Scientist: The target is the 17.2 kDa protein 1 in RecA 5'region, from Betaproteobacteria: MLQNISKKFIDQNFLLGVAESCTGGLLAKKITDESGSSSWFDCGFVTYSNESKIRMLGVNIESIEEFGAVSREVAQEMAIGVQKNSRAIFSISITGIAGPNGGSLEKPVGTVHVCFAFKENVLKDYKLELSGERSSIREQTVSFIIEELDKLTFSDQI

The starting binder is a nanobody: QVQLVESGGGSVQAGGSLRLSCAASGRTSDIKRMAWFRQAPGKERENVAVIIVKYNALYYAESVKGRFTISRDNAKNTVYLQMNSLKPEDTAVYYCAADTSDSSLYTEESDYAYWGQGTQVTVSS

Predicted starting complex, target first:
Amino acid sequence: MLQNISKKFIDQNFLLGVAESCTGGLLAKKITDESGSSSWFDCGFVTYSNESKIRMLGVNIESIEEFGAVSREVAQEMAIGVQKNSRAIFSISITGIAGPNGGSLEKPVGTVHVCFAFKENVLKDYKLELSGERSSIREQTVSFIIEELDKLTFSDQI
Amino acid sequence: QVQLVESGGGSVQAGGSLRLSCAASGRTSDIKRMAWFRQAPGKERENVAVIIVKYNALYYAESVKGRFTISRDNAKNTVYLQMNSLKPEDTAVYYCAADTSDSSLYTEESDYAYWGQGTQVTVSS
């Protein structure tokens, strides 16, 4: 999967950037597991606190206050923020509740928002409803992203 | 090799709710994602919601976010669309679709190989 993903980015001369909260850098680690990743991966932001989302990625404080840090809106702002603060033209953001604490009725443990953005526009955004332990939720999130990237095509109609 | 049958359509006043069902039969273990599309009179068919089975990953079109919920039952043979706070512009034929190829992130009609016959939803003002 990673070899196919890297080829697609390299062939287009696109750089990928990521923003992670609940996964703590696991996506960036997965991307960089193969040598030569510097030719298509620009950077990763680990914005674990709300303040870091605001300061590093320019997430709007009002979005965090209104929708929470684990939300579609904040995930979208995180992904756009990656592109504004890096050389990446394609970005992926993750914000979620890996547990065992932090869940609510409306946003239970396993709630994870993922956003894919391209040329400063949201392509896709997902709400994952995952089960399992903290480490499993983080691993499933990364596996989902890698599988969706593997299926992605970079047509002008994307 | 996959058959999809929608049900639950009908007429409702604006602000009301409906729940659509899509029963899948045949080689349902091959299904990787299921989706709801809709087609209003004189318009192209558009994606409404998607569920990616493996991760229970949910996607919604902008026009329905916060109002519609896609879900899948424990038997994994039926997908639902709970439609709340319905508006006249939600009036359309709603179609269930399934993909077995695991090939695309896109919400395009062409991403889905299997289709139901559709169920009418009418929302009066």

With each chain numbered sequentially, rather than by an antibody scheme, how does it sit?

Colleague: The complexes are computed models, so structures and binding outcomes alike are predictions, not measurements. The binder's CDR2 runs along a target strand, with Asn56 and Leu58 making backbone hydrogen bonds to target Glu129 and Lys127. Binder Tyr55 lies against a helix, where its neighbour Lys54 forms a salt bridge with target Glu147. From CDR3, Asp102 pairs with target Lys151.

Scientist: What happens with Y55K, L58V and L105T?

Colleague: That design comes out far behind in the prediction. In the parent, meaning the best design so far, Tyr55 rests against target Gln140, Ser143, Phe144 and Glu147, Leu58 pairs with the strand, and Leu105 only grazes the target. The new design cannot be placed reliably. Losing the ring may be responsible, but three replacements come together.

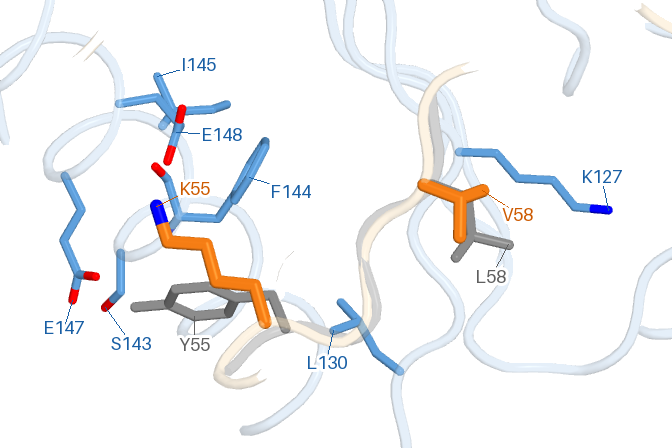
Y55K and L58V overlaid on the parent's pose near target Lys127, Phe144 and Glu147, with old side chains gray, new ones orange and target residues blue. Each close-up shows one of several predicted models, with close polar atoms joined by dashes; a bond that most other predictions lack is treated as absent in the text.

Scientist: How about S101T, S104K and S110K in CDR3?

Colleague: Together they are predicted to boost binding, and this becomes the parent. The contacts don't explain why. Binder positions 101 and 110 make no lasting contact before or after, 104 still only brushes target Lys151, and framework Glu62 loses its salt bridge to target Arg72.

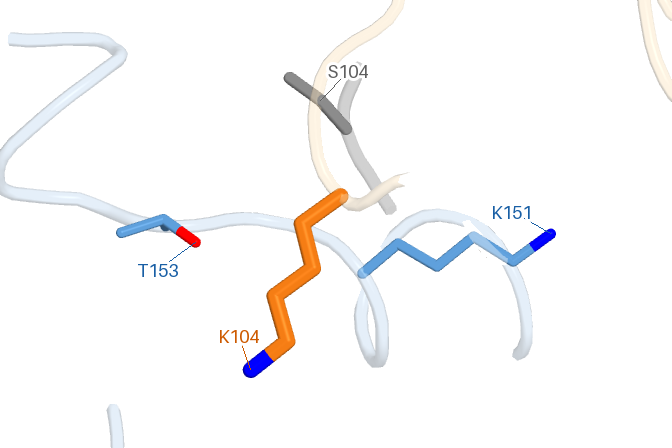
S104K beside target Lys151 and Thr153.

Scientist: And R33Y, in CDR1?

Colleague: It comes out ahead in the prediction and is kept. Binder Arg33 puts a positive charge near target Lys151, whereas tyrosine hydrogen-bonds to that lysine. Binder Tyr106 also gains a hydrogen bond to target Glu148. Trading repulsion for a polar contact probably helps.

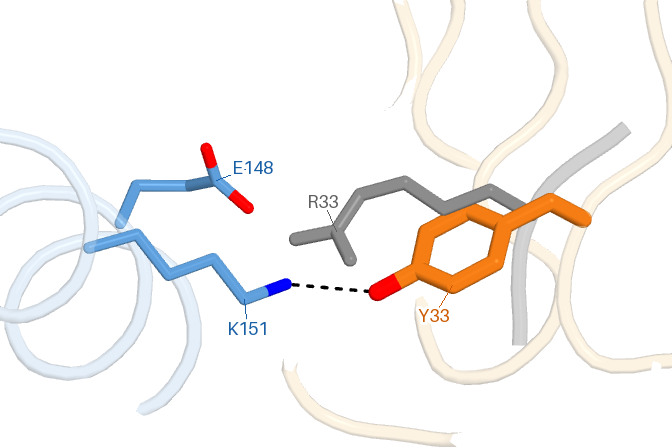
R33Y with target Glu148 and Lys151.

Scientist: What do D99L and L105F do?

Colleague: This CDR3 pair is predicted to be beneficial and joins the parent. Position 99 has no stable contact either way, and Phe105 gives up the contact Leu105 now makes with target Ser155. Binder Lys104, however, settles against target Lys151. The effect may be indirect, through loop shape, and neither replacement can be credited alone.

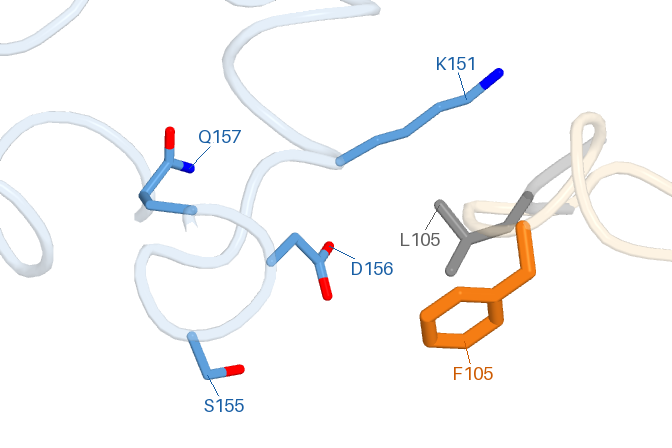
L105F near target Lys151, Ser155 and Asp156.

Scientist: What about Y33Q with I52W?

Colleague: They are predicted to diminish binding sharply, so the parent stays. Its Tyr33 bonds to target Lys151, and Ile52 in CDR2 leans on target Tyr126. No dependable pose emerges for the new design. Tryptophan may be too bulky, or glutamine a poor substitute for tyrosine.

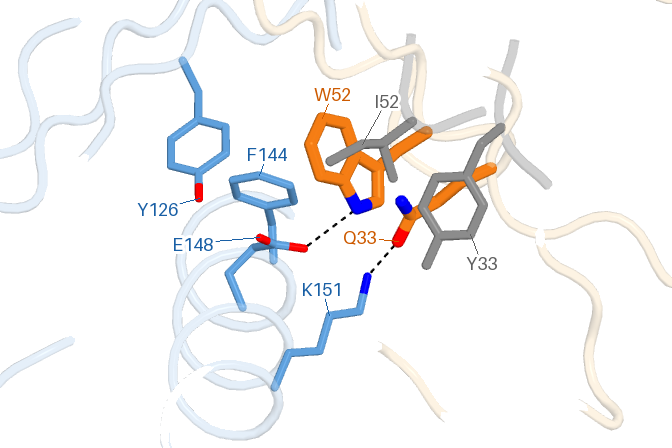
Y33Q and I52W among target Tyr126, Phe144 and Lys151.

Scientist: And Y33D alone?

Colleague: It is predicted to be strongly deleterious and is dropped. An acid might seem a natural partner for target Lys151, but Asp33 holds no contact where tyrosine makes a hydrogen bond. Binder Asp102 also loses its salt bridge to that lysine. Aspartate is perhaps too short, and may repel Asp102.

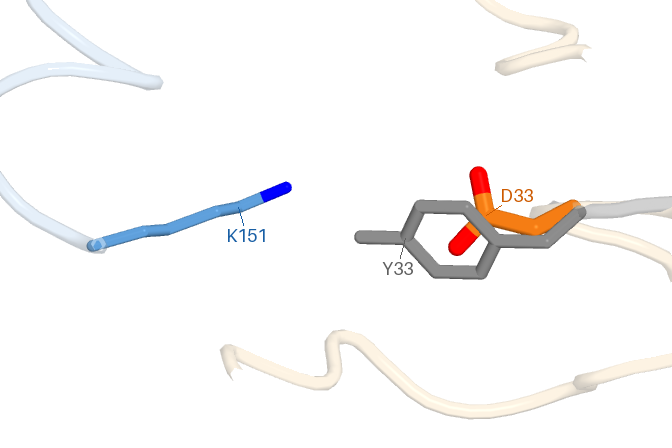
Y33D with target Lys151.

Scientist: How do I52V, L58S and S103D fare?

Colleague: They fall far behind the parent in the prediction. The smaller Val52 loses the packing against target Tyr126, while Ser58 keeps the backbone bond to target Lys127. In CDR3, position 103 loses its faint touch on target Lys151, and binder Asn56 sheds a hydrogen bond to target Glu129. Reduced packing is plausible as a cause, though not isolated.

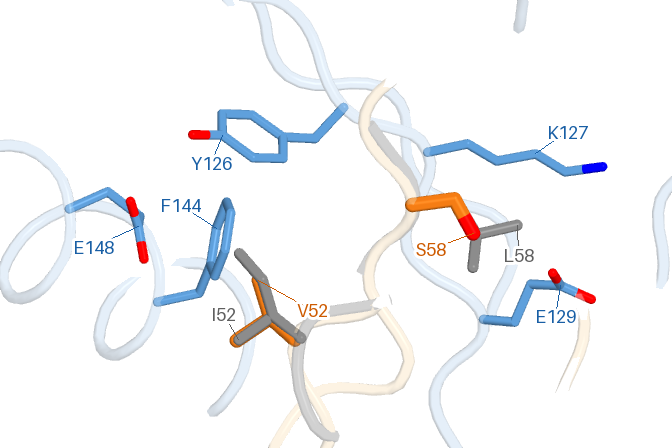
I52V and L58S near target Tyr126, Lys127 and Glu129.

Scientist: What of Y59N and Y106I?

Colleague: Predicted binding is greatly diminished, and neither is kept. In CDR2, Asn59 still touches target Tyr126 and adds a bond to the backbone of Asp125, but loses tyrosine's contact with Lys124. In CDR3, Tyr106 hydrogen-bonds to target Tyr126 and Glu148, whereas isoleucine merely skims Tyr126. Binder Asp102 loses its salt bridge too. These losses seem to outweigh the gains, which include binder Phe105 meeting target Asp156.

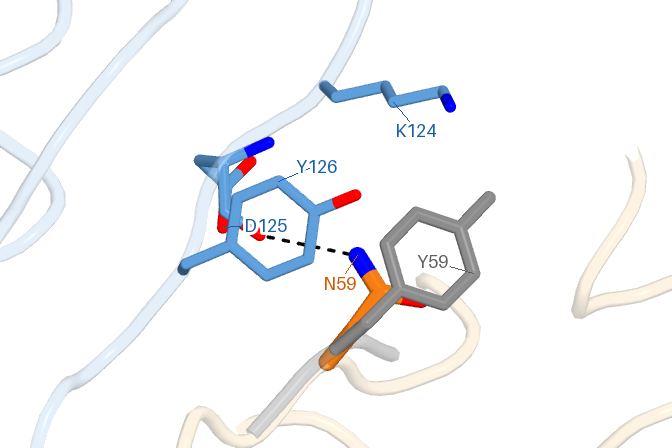
Y59N beside target Lys124, Asp125 and Tyr126.

Scientist: And Y59F by itself?

Colleague: It is predicted to be neutral, so Tyr59 stays. Both rings lie against target Lys124 and Tyr126, suggesting that the hydroxyl adds little.

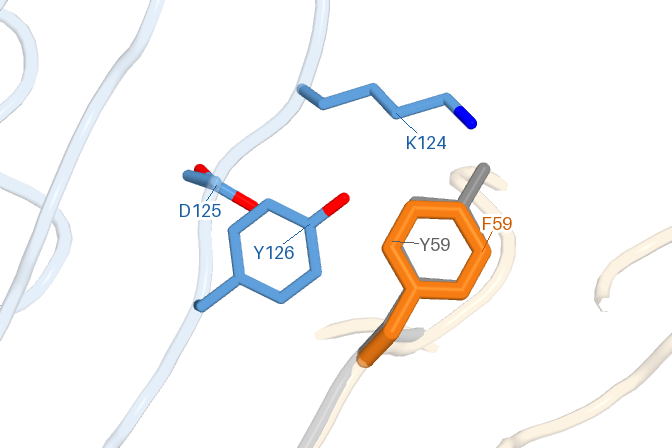
Y59F beside target Lys124, Asp125 and Tyr126.

Scientist: What does Y55F do?

Colleague: It comes out level in the prediction, leaving the parent unchanged. Phenylalanine still covers target Ser143, Phe144 and Glu147. The contact with target Gln140 and the hydrogen bond to Glu147 disappear, as does a bond from binder Asn56 to target Glu129, so these appear dispensable.

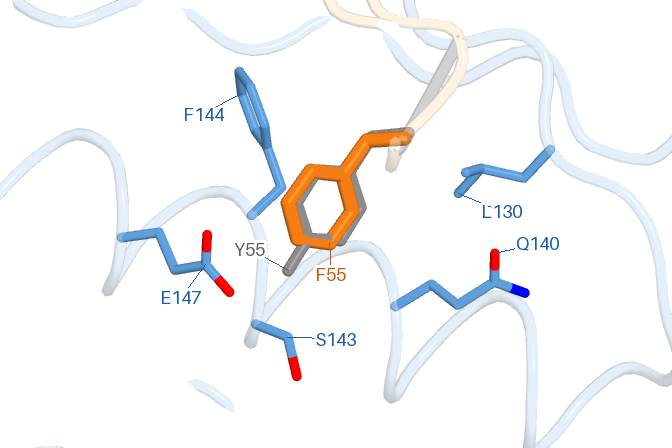
Y55F with target Gln140, Ser143, Phe144 and Glu147.

Scientist: How about F105I?

Colleague: The predicted effect is neutral, and Phe105 remains. Neither side chain makes a persistent target contact, which probably explains the tolerance.

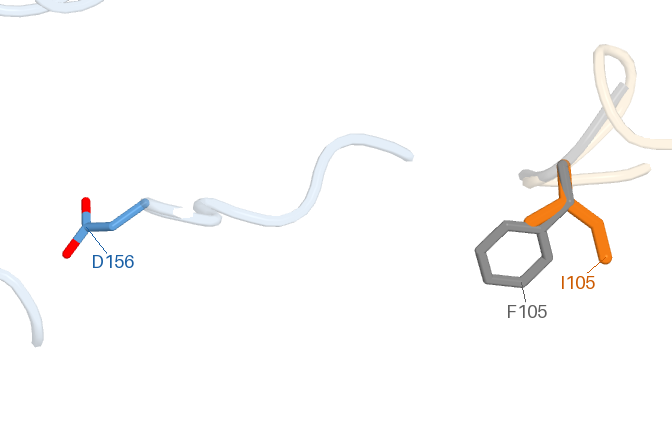
F105I near target Asp156.

Scientist: And Y55L?

Colleague: That replacement is predicted to be severely deleterious and is discarded. Tyrosine spreads over the target helix from Gln140 to Glu147, but with leucine the binder finds no convincing placement. Since phenylalanine is tolerated, this surface seems to need a broad aromatic ring beyond simple hydrophobicity.

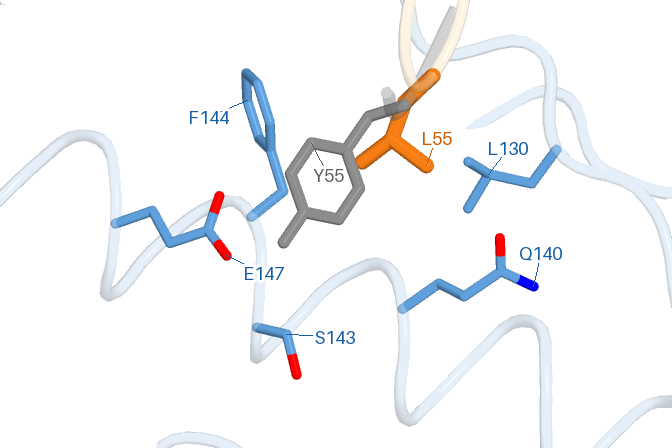
Y55L with target Gln140, Ser143, Phe144 and Glu147.

Scientist: What happens with N56W?

Colleague: It is about even with the parent in the prediction, and is not adopted. Like asparagine, tryptophan pairs with the backbone of target Glu129, makes another hydrogen bond to it and rests against it, though one further bond to its backbone goes. Main-chain pairing probably leaves latitude for the side chain.

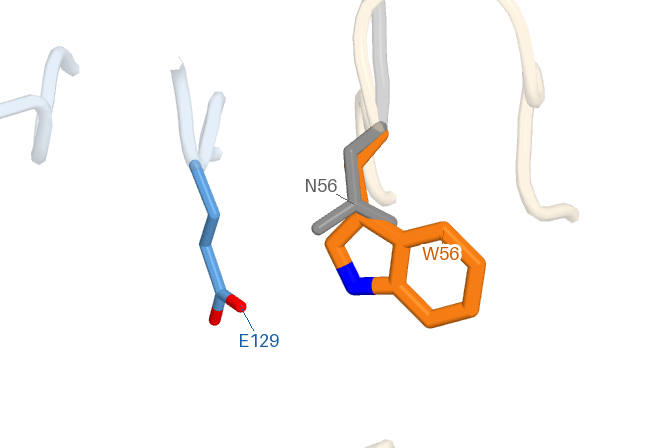
N56W beside target Glu129.

Scientist: What about A57P and S103R?

Colleague: They are predicted to diminish binding greatly, so the parent stands. Its Ala57 tucks against target Leu128 and Phe144, while Ser103 hardly reaches target Lys151. The new design's pose is uncertain. Proline could distort the paired CDR2 backbone, and arginine could repel Lys151, but their effects can't be separated.

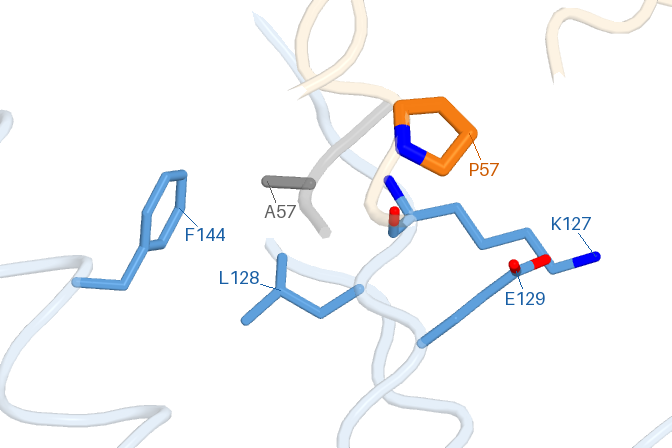
A57P overlaid on the parent's pose near target Lys127, Leu128, Glu129 and Phe144.

Scientist: How do Y33G, Y55F and Y106I fare together?

Colleague: This design lands far behind in the prediction and is set aside. Gly33 loses the bond to target Lys151, and Ile106 touches target Tyr126 without tyrosine's hydrogen bonds. Binder Ile52, Ala57 and Asp102 lose their respective links to target Tyr126, Leu128 and Lys151, although Phe105 picks up target Ser155. Phe55 still covers the helix and is neutral alone, so suspicion falls on the other two replacements.

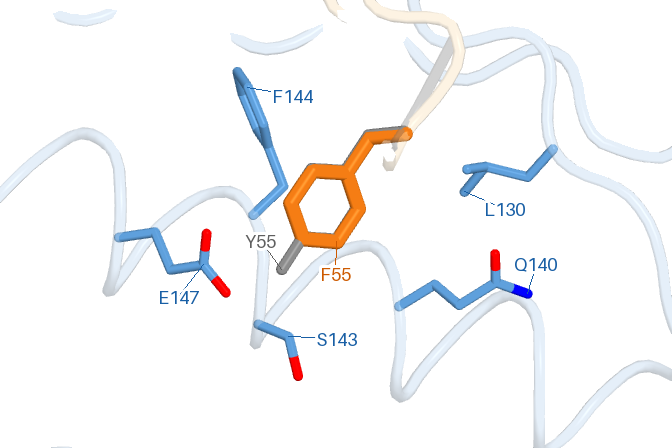
Y55F near target Ser143, Phe144 and Glu147.

Scientist: And Y55F with A57L and D102Y?

Colleague: The combination is predicted to be highly deleterious, and gives no trustworthy pose. Leucine may crowd the space alanine fills against target Leu128 and Phe144, while Tyr102 cannot reproduce aspartate's salt bridge to target Lys151. Either or both could be responsible.

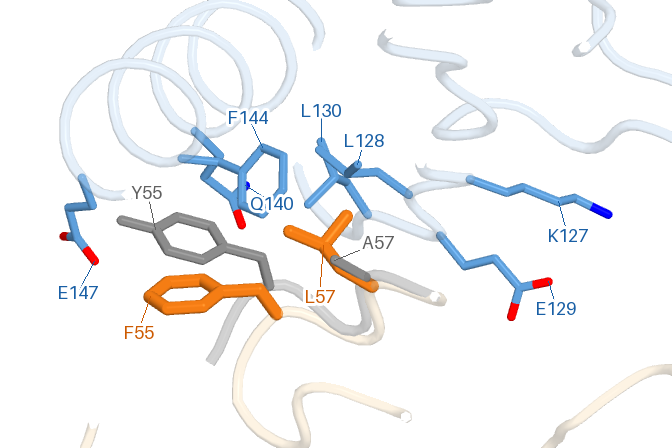
Y55F and A57L overlaid on the parent's pose near target Leu128, Phe144 and Glu147.

Scientist: Which design is best overall?

Colleague: The one carrying R33Y, D99L, S101T, S104K, L105F and S110K. It comes out far ahead of the start in the prediction, with a confidently modelled interface: QVQLVESGGGSVQAGGSLRLSCAASGRTSDIKYMAWFRQAPGKERENVAVIIVKYNALYYAESVKGRFTISRDNAKNTVYLQMNSLKPEDTAVYYCAALTTDSKFYTEEKDYAYWGQGTQVTVSS

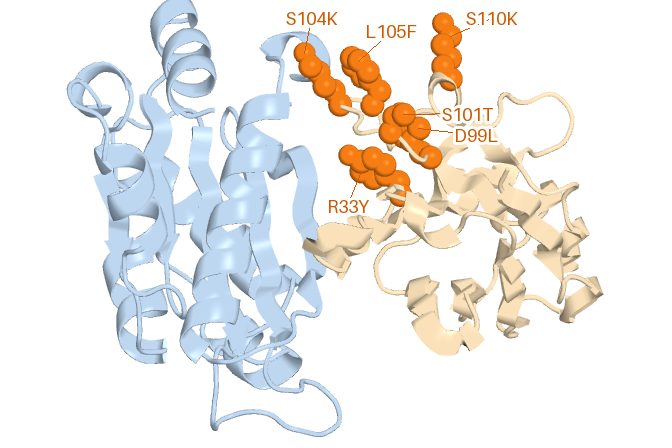
The whole final complex, with the target pale blue, the binder pale orange and side chains that differ from the start as orange spheres.

Scientist: So what does this target want from a binder?

Colleague: The predictions favor CDR2 pairing its backbone with target Lys127 and Glu129, and an aromatic ring at binder position 55 against the helix around Phe144. Tyrosine or phenylalanine serves there and at 59, while 56 and 105 tolerate the single replacements tried. Around target Lys151, they favor binder Tyr33 over arginine or aspartate.

Combined replacements suggest, less firmly, keeping the binder's hydrophobic Ile52, small Ala57, acidic Asp102 and hydrogen-bonding Tyr106, and avoiding extra bulk at 52 or 57 and proline at 57. The clearest things to avoid are a nonaromatic side chain at 55 and losing the tyrosine at 33.